Researcher: What surface does this nanobody cover? The target is a bacterial nuclear transport factor 2 family protein.

Target sequence: MASGMGTWEDREQIRELYARYAHTIDNGQWNEWLDCFTEDGVFESSRFGRHAGREGLRRFTAIYKESLGGAKPIHMMTNIAFSVNGDVATGGCYLAYFHCLNGKGVLSAVGHYTDRLRKVGGQWKFESRQVVVDGALPEHI

Starting nanobody: QLQLVESGGGLVQAGGSMRLSCAASRNVFIVSSGWHRQAPGKQRELVAKIYFGRPKYADSVKGRFTISRDNTKNTVYLQMNSLKVEDTAVYYCAARSADDLKEYWGQGTQVTVSS

Predicted starting complex, target first:
């Protein structure tokens, strides 16, 4: 058997983690978003840089909130695939990213995530999550 | 058709402050907006821009000018502090709408800084 499937419970928990990440960051639930990561977790963005650990990730949430300019974000994570080996997993997904304001939503960026996950205390969390924006609405004016 | 209307220009003493406003003619989702300026005999230059909530400034105005948006009024502002004679120019508002991604420009407003 090729390794990497894990149990169906592992796989369901990981799918739920991907969804919880999006729901929490999109609704400004910063503590719940932080809990998606291990204590030493790392988030890296082609747009926002690298932020590590609980203090670094919390600082990122403030930077991110300001960057929205009052728009509501929607992260749609699709094409989620991952490989599970014991208490470690690697995976990724595509991102369709929207800004919504005044009853209008616009697809503002597309990109992809590359992820490493770790099971801690029976719960899957992101150990590292990197997003690269492959295309975005123009910044030039 | 989107129209941008600048206001707030005029004459001000060096060291003073002035706020420029740029209102869009209809309620559209603006991706980016900003201010350019052109002094007599000079090329037009970017002063400040804001992409969603992320501002960027020309080096010559950093720390003195602040760009902001009021989404309820669909208006972008340029707060200009510690004005210098070198800031004298016609200031143009520019914006890019999410609807068509085209650049739209205002007619310009004169800012004159006297010594």
């Amino acid at each position: 058997m090729a390794s990497g499937m894990g149990t169906w419970e592992d796989r369901e928990q990981i799918r739920e983690l991907y969804a919880r990440y999006a729901h929490t960051i999109d609704n400004g639930q910063w503590n719940e978003w932080l809990d998606c990561f291990t204590e030493d977790g790392v988030f890296e963005s082609s747009r926002f840089g690298r932020h590590a650990g609980r203090e670094g990730l919390r600082r990122f949430t403030a930077i991110y909130k300001e960057s929205l300019g009052g728009a509501k974000p929607i992260h749609m994570m699709t094409n989620i695939a991952f490989s599970v080996n014991g208490d470690v997993a690697t995976g990724g997904c595509y991102l369709a990213y929207f800004h919504c304001l005044n009853g209008k939503g616009v697809l503002s960026a597309v990109g992809h995530y590359t992820d490493r996950l770790r099971k801690v205390g029976g719960q899957w969390k992101f150990e590292s999550r990197q997003v690269v924006v492959d295309g975005a609405l123009p910044e030039h004016i | 058709q989107l129209q941008l209307v600048e206001s707030g220009g005029g004459l001000v003493q060096a060291g003073g402050s002035m706020r420029l406003s740029c209102a869009a003619s209809r309620n559209v989702f603006i991706v980016s907006s900003g201010w350019h300026r052109q002094a007599p005999g000079k090329q037009r230059e970017l002063v400040a821009k804001i992409y969603f909530g992320r501002p960027k400034y020309a080096d010559s105005v950093k720390g003195r000018f602040t760009i902001s948006r009021d989404n309820t009024k669909n208006t972008v502002y340029l707060q200009m502090n510690s004005l210098k004679v070198e800031d004298t120019a016609v200031y143009y508002c520019a914006a890019r709408s999410a609807d068509d991604l085209k650049e739209y420009w205002g007619q310009g407003t004169q800012v004159t800084v006297s010594s």

Modeller: It covers the target's C-terminal tail, neighbouring strands and loops, and the end of a helix. Every structure and binding effect here comes from computation rather than measurement. Numbering is sequential along each chain, with no antibody scheme.

Researcher: What does R96V do in the binder's CDR3?

Modeller: R96 lies against the target's P138 and hydrogen-bonds to the backbone of its H140. With valine, predicted affinity is far lower than at the start. No reliable pose emerges, but valine probably lacks the reach and the hydrogen-bond donors to hold the tail.

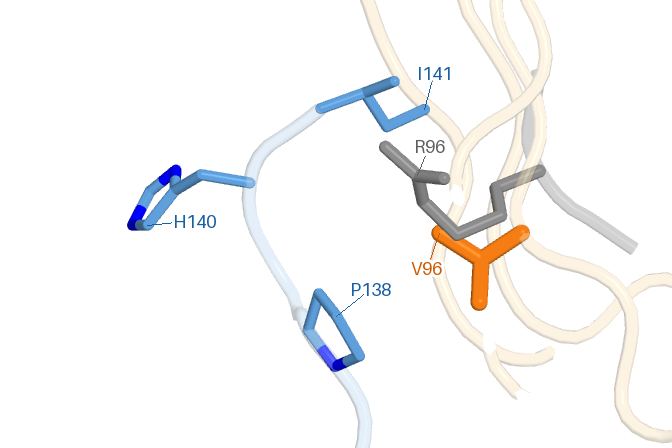
R96V beside target P138, H140 and I141, with the old side chain gray, the new one orange and target residues blue. Each close-up shows one of several predicted models, with close polar atoms joined by dashes; the discussion ignores those that don't recur across predictions.

Researcher: And A94M, also in CDR3?

Modeller: A94 touches I141, the target's last residue. This mutant is expected to be a much weaker binder. Its placement is uncertain, though methionine may be too large for the space beside I141.

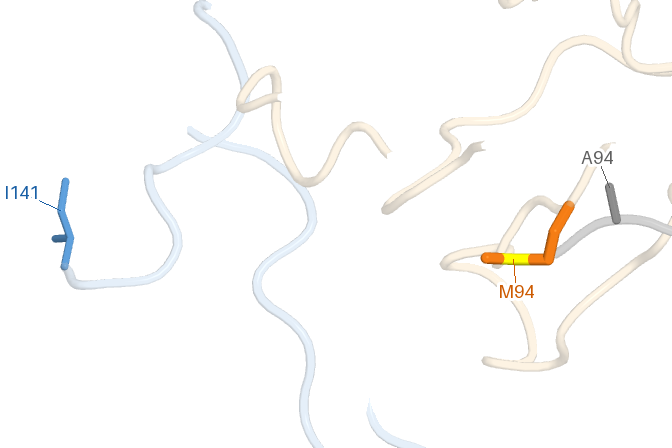
A94M beside target I141.

Researcher: What about S32R/R54G?

Modeller: S32 in CDR1 grazes the target's tail. R54 in CDR2 rests on target S67 and forms a salt bridge with E139, near the like-charged R47. The pair is predicted to impair binding severely. There is no dependable structure, and either crowding or the lost salt bridge could be responsible.

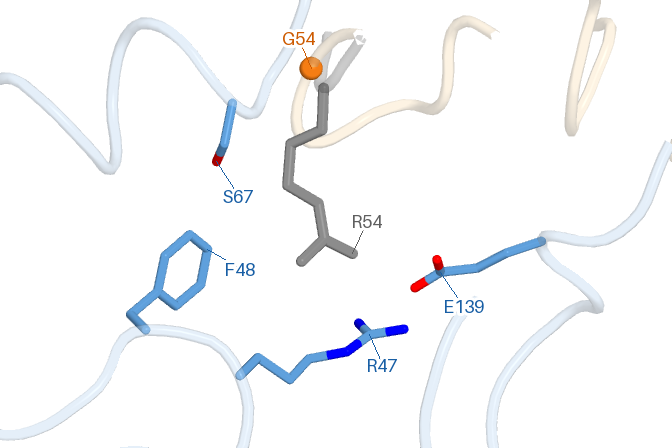
R54G, overlaid on the earlier pose, with target R47, F48, S67 and E139.

Researcher: R96W puts a large ring where arginine meets target P138 and H140. How does it fare?

Modeller: Predicted binding is far weaker. The pose is unresolved, but bulk alone seems no substitute for arginine's flexible stem and polar tip.

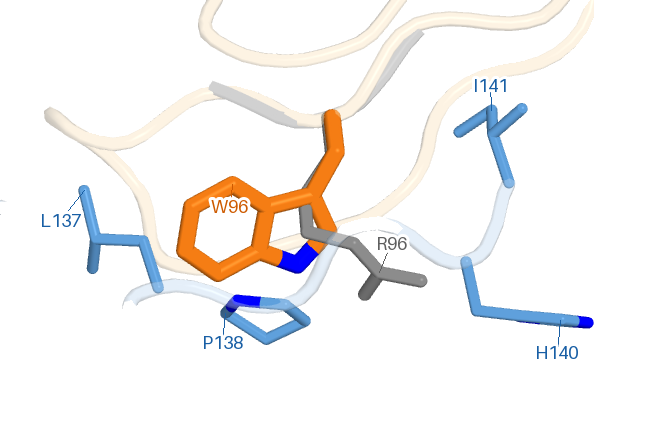
R96W, overlaid on the earlier pose, with target L137, P138, H140 and I141.

Researcher: And G53S/L101W?

Modeller: G53 in CDR2 shares a backbone-to-backbone hydrogen bond with target S67, while the binder's L101 in CDR3 contacts target L137. Predicted affinity is much lower, so the start remains the working design. Both swaps add bulk, but without a trustworthy pose or separate mutants, neither can be singled out.

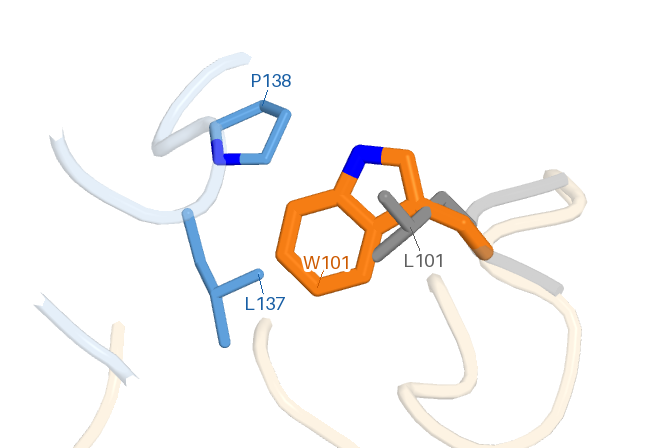
Binder L101W, overlaid on the earlier pose, with target L137 and P138.

Researcher: What happens with G53A/E103I?

Modeller: G53 has that bond to S67, and E103 in CDR3 hydrogen-bonds to target H140. Together the swaps are predicted to improve binding, and this becomes the working design. I103 settles against target I141, as do framework residues H36 and L46, and binder S32 bonds to the backbone of target E139. A53 loses the S67 bond, and some tail contacts go, including R54's salt bridge. Burying the hydrophobic I141 may outweigh those losses, although this pair cannot separate the swaps.

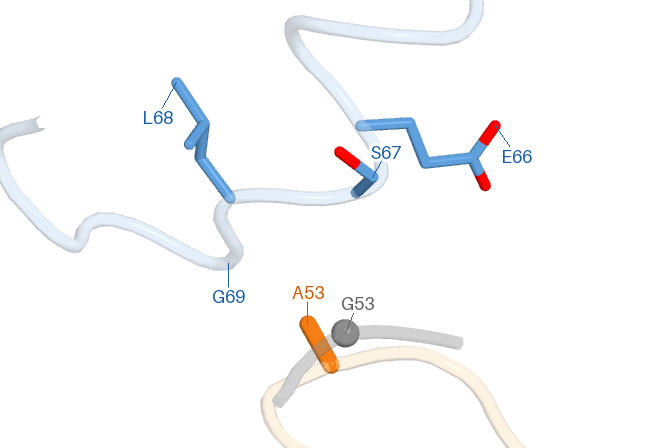
G53A beside target E66, S67, L68 and G69.

Researcher: From there, what does Y51N do?

Modeller: Y51 in CDR2 lies along target L137 and E139 and hydrogen-bonds to the L137 backbone. The mutant is expected to be a weaker binder. Asparagine bonds to E139 but no longer reaches L137, and the binder's K49 and K56 lose salt bridges to E139. The ring probably helps position the tail for its neighbours.

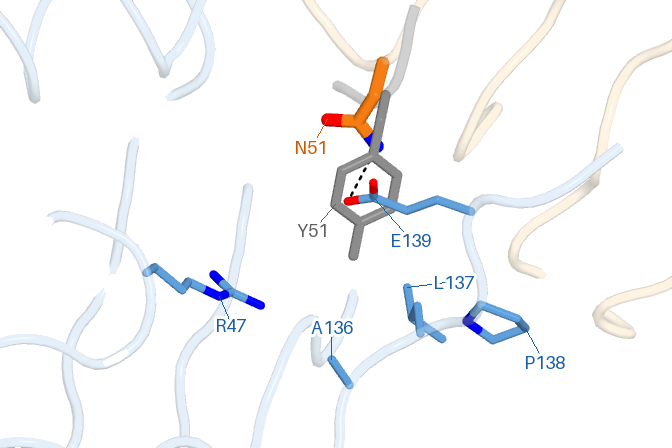
Y51N with target R47 and A136 through E139.

Researcher: And A53G, putting glycine back?

Modeller: A53 only brushes the target's helix end, E66 through G69. Predicted affinity is higher with glycine, which is carried forward. The backbone bond to S67 returns, likely because glycine allows a close approach. The working design now differs from the start only by E103I, so that swap helps in its own right.

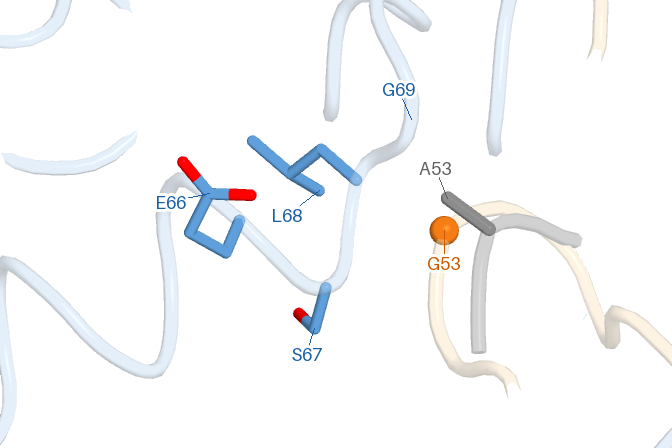
A53G beside target E66, S67, L68 and G69.

Researcher: R54K keeps the charge. What follows?

Modeller: In the working design, R54 touches target S67 and again pairs with E139, close to R47. Predicted binding is essentially unchanged, and arginine stays. Lysine merely skims S67. Perhaps losing the salt bridge is offset by less repulsion from R47.

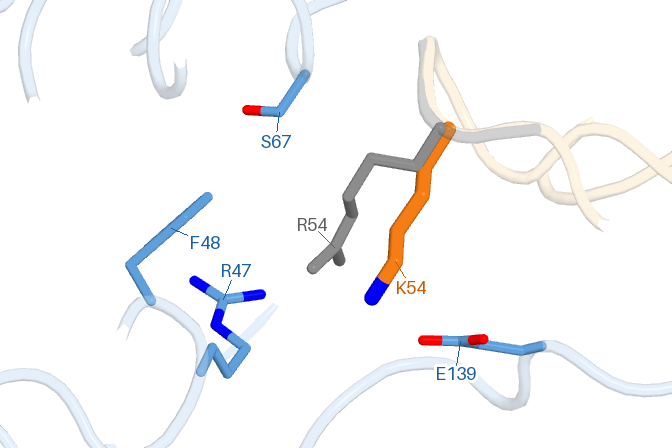
R54K with target R47, F48, S67 and E139.

Researcher: What about S32V in CDR1?

Modeller: S32 sits against target E139 and hydrogen-bonds to its backbone. The mutant is expected to be a stronger binder and becomes the working design. Valine keeps the E139 contact and also reaches I141, while binder K49 now bonds to the E139 backbone. The likely gain is more nonpolar cover for I141, with the tail's backbone still partnered.

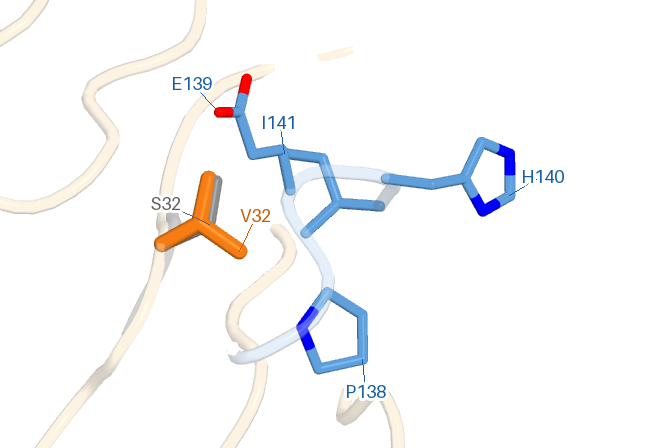
S32V beside target P138, E139, H140 and I141.

Researcher: How does R96T compare with that?

Modeller: R96 still holds target P138 and the H140 backbone. Threonine is predicted to impair binding. It makes only glancing contact with H140 and I141, suggesting that its hydroxyl sits on too short a side chain to replace the hydrogen bond.

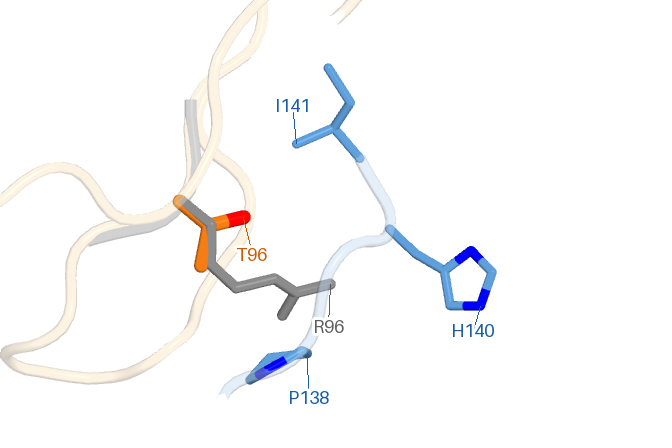
R96T beside target P138, H140 and I141.

Researcher: And R54G/R96V, replacing the arginine at target S67 and E139 along with the one at P138 and H140?

Modeller: Predicted affinity is far lower, and no convincing pose forms. R96V alone is very costly in the starting design, so it could account for this, but the share due to R54G is unknown.

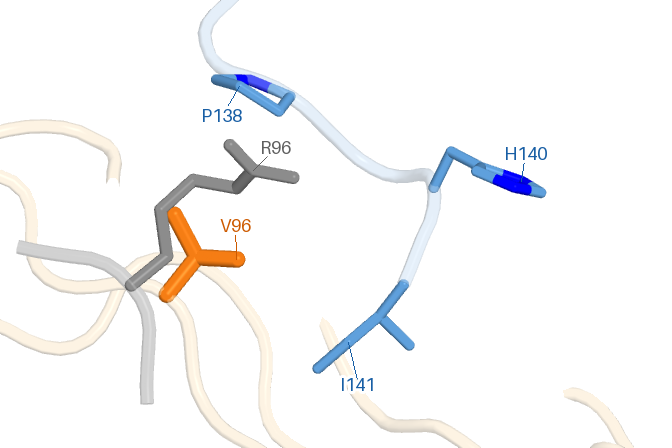
R96V from the paired swap, with target P138, H140 and I141.

Researcher: F29Y adds a hydroxyl in CDR1. What surrounds it?

Modeller: F29 nestles against the target's strand residues H99, C100, L101, K104 and V106. With tyrosine, predicted binding is much weaker. The ring keeps the same partners, and binder N27 gains a bond to the backbone of target N102, so the contacts don't explain the drop. One possibility is the cost of burying a hydroxyl without a partner.

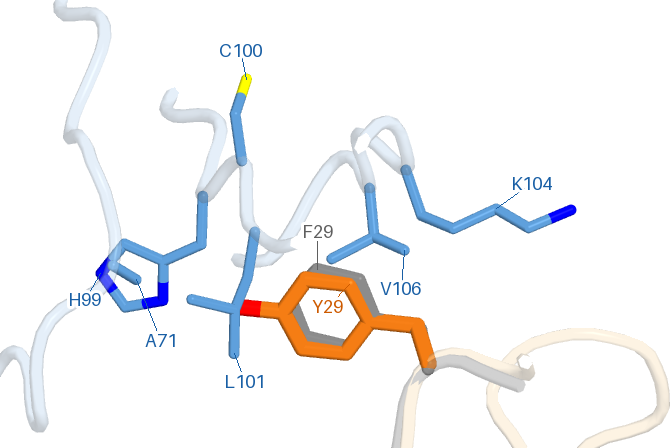
F29Y with target A71, H99, C100, L101, K104 and V106.

Researcher: And F52Y in CDR2?

Modeller: F52 leans on target H99 and S108. This swap is predicted to impair binding sharply. Tyrosine keeps H99 but trades S108 for R47, and binder F29 loses target C100, L101 and K104. Despite some new contacts elsewhere, the hydroxyl seems to shift the binder from its seat on the strands.

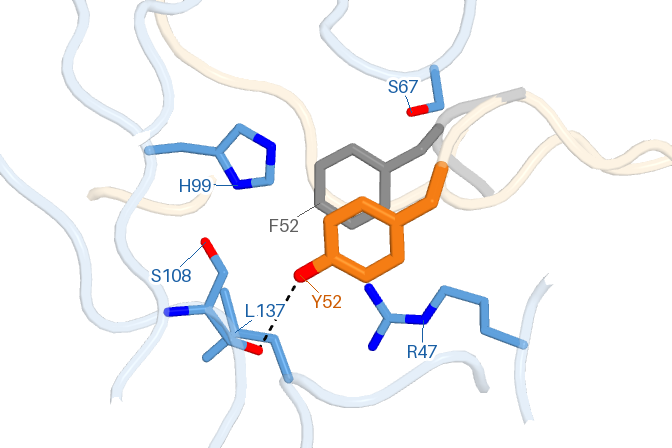
F52Y, with the old binder overlaid on the new pose, near target R47, S67, H99, S108 and L137.

Researcher: What does V32T do where valine meets target E139 and I141?

Modeller: Predicted affinity is about the same, and valine stays. Threonine keeps both contacts and bonds to the E139 backbone in place of binder K49, while nearby salt bridges rearrange. The two residues share a branched shape, which may matter more here than polarity.

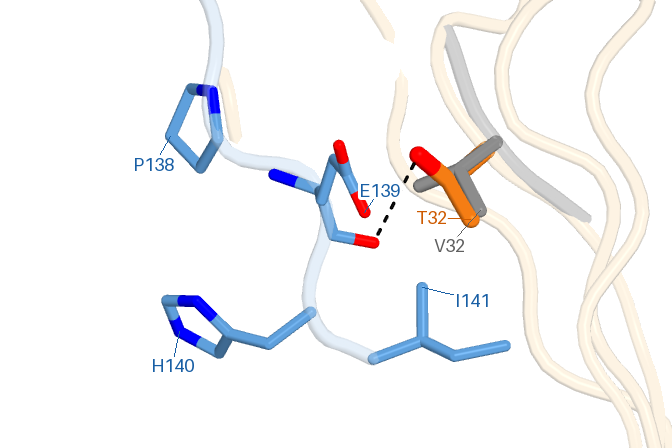
V32T beside target P138, E139, H140 and I141.

Researcher: And R96S, at the arginine facing target P138 and H140?

Modeller: That mutant is expected to be a weaker binder. Serine loses both contacts and scarcely reaches target I141. Like threonine, it is probably too short to do arginine's job.

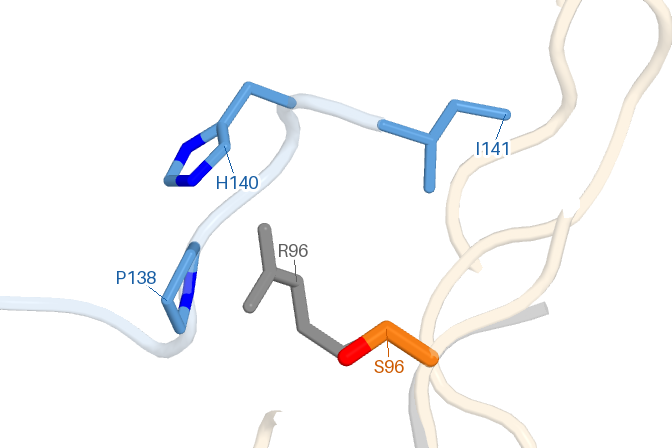
R96S beside target P138, H140 and I141.

Researcher: What about G53H, where glycine bonds to the backbone of target S67?

Modeller: Predicted binding is far weaker. Histidine contacts target L68 and G69 and bonds to the G69 backbone, but the S67 bond disappears, and binder F29, V32 and L46 each lose contact with part of the site. Although other contacts form, a side chain here probably pushes the interface out of register.

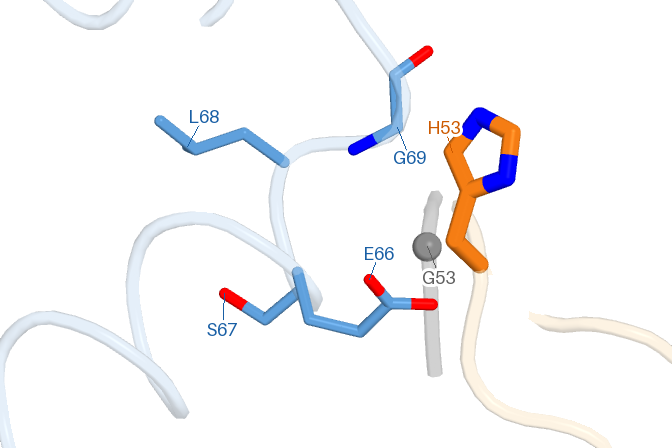
G53H beside target E66, S67, L68 and G69.

Researcher: Which design ranks highest overall?

Modeller: The one carrying S32V/E103I. It is expected to be a much stronger binder than the start, and its interface is modelled with confidence.

Its sequence: QLQLVESGGGLVQAGGSMRLSCAASRNVFIVVSGWHRQAPGKQRELVAKIYFGRPKYADSVKGRFTISRDNTKNTVYLQMNSLKVEDTAVYYCAARSADDLKIYWGQGTQVTVSS

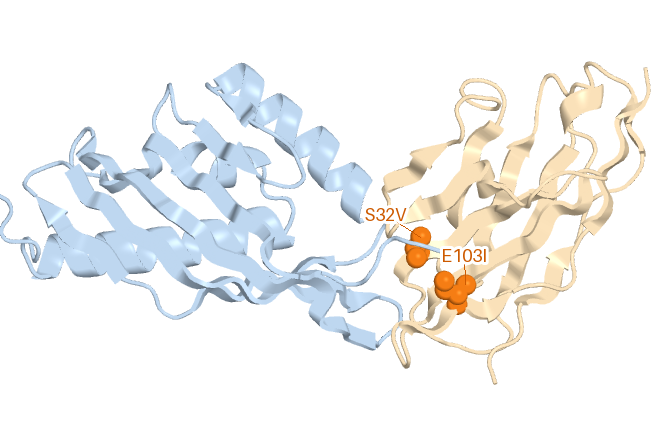
The whole complex, with the target pale blue, the binder pale orange and the S32V/E103I side chains as orange spheres.

Researcher: So what does this target want from a binder?

Modeller: The predictions favor a snug, largely nonpolar enclosure for the target's terminal I141. On the binder, that means isoleucine rather than glutamate at 103, a small branched valine or threonine at 32, and a compact A94, supported by H36, L46 and K49. Along the rest of the tail they favor Y51 and R96, side chains long enough both to lie against it and to hydrogen-bond to its backbone.

Against the strands, they favor phenylalanine at binder positions 29 and 52. At the helix end they favor glycine at 53, while position 54 accepts arginine or lysine. The swaps to avoid are those that add a hydroxyl to either phenylalanine, put a side chain at 53 or bulk at 94, shorten Y51 or replace R96.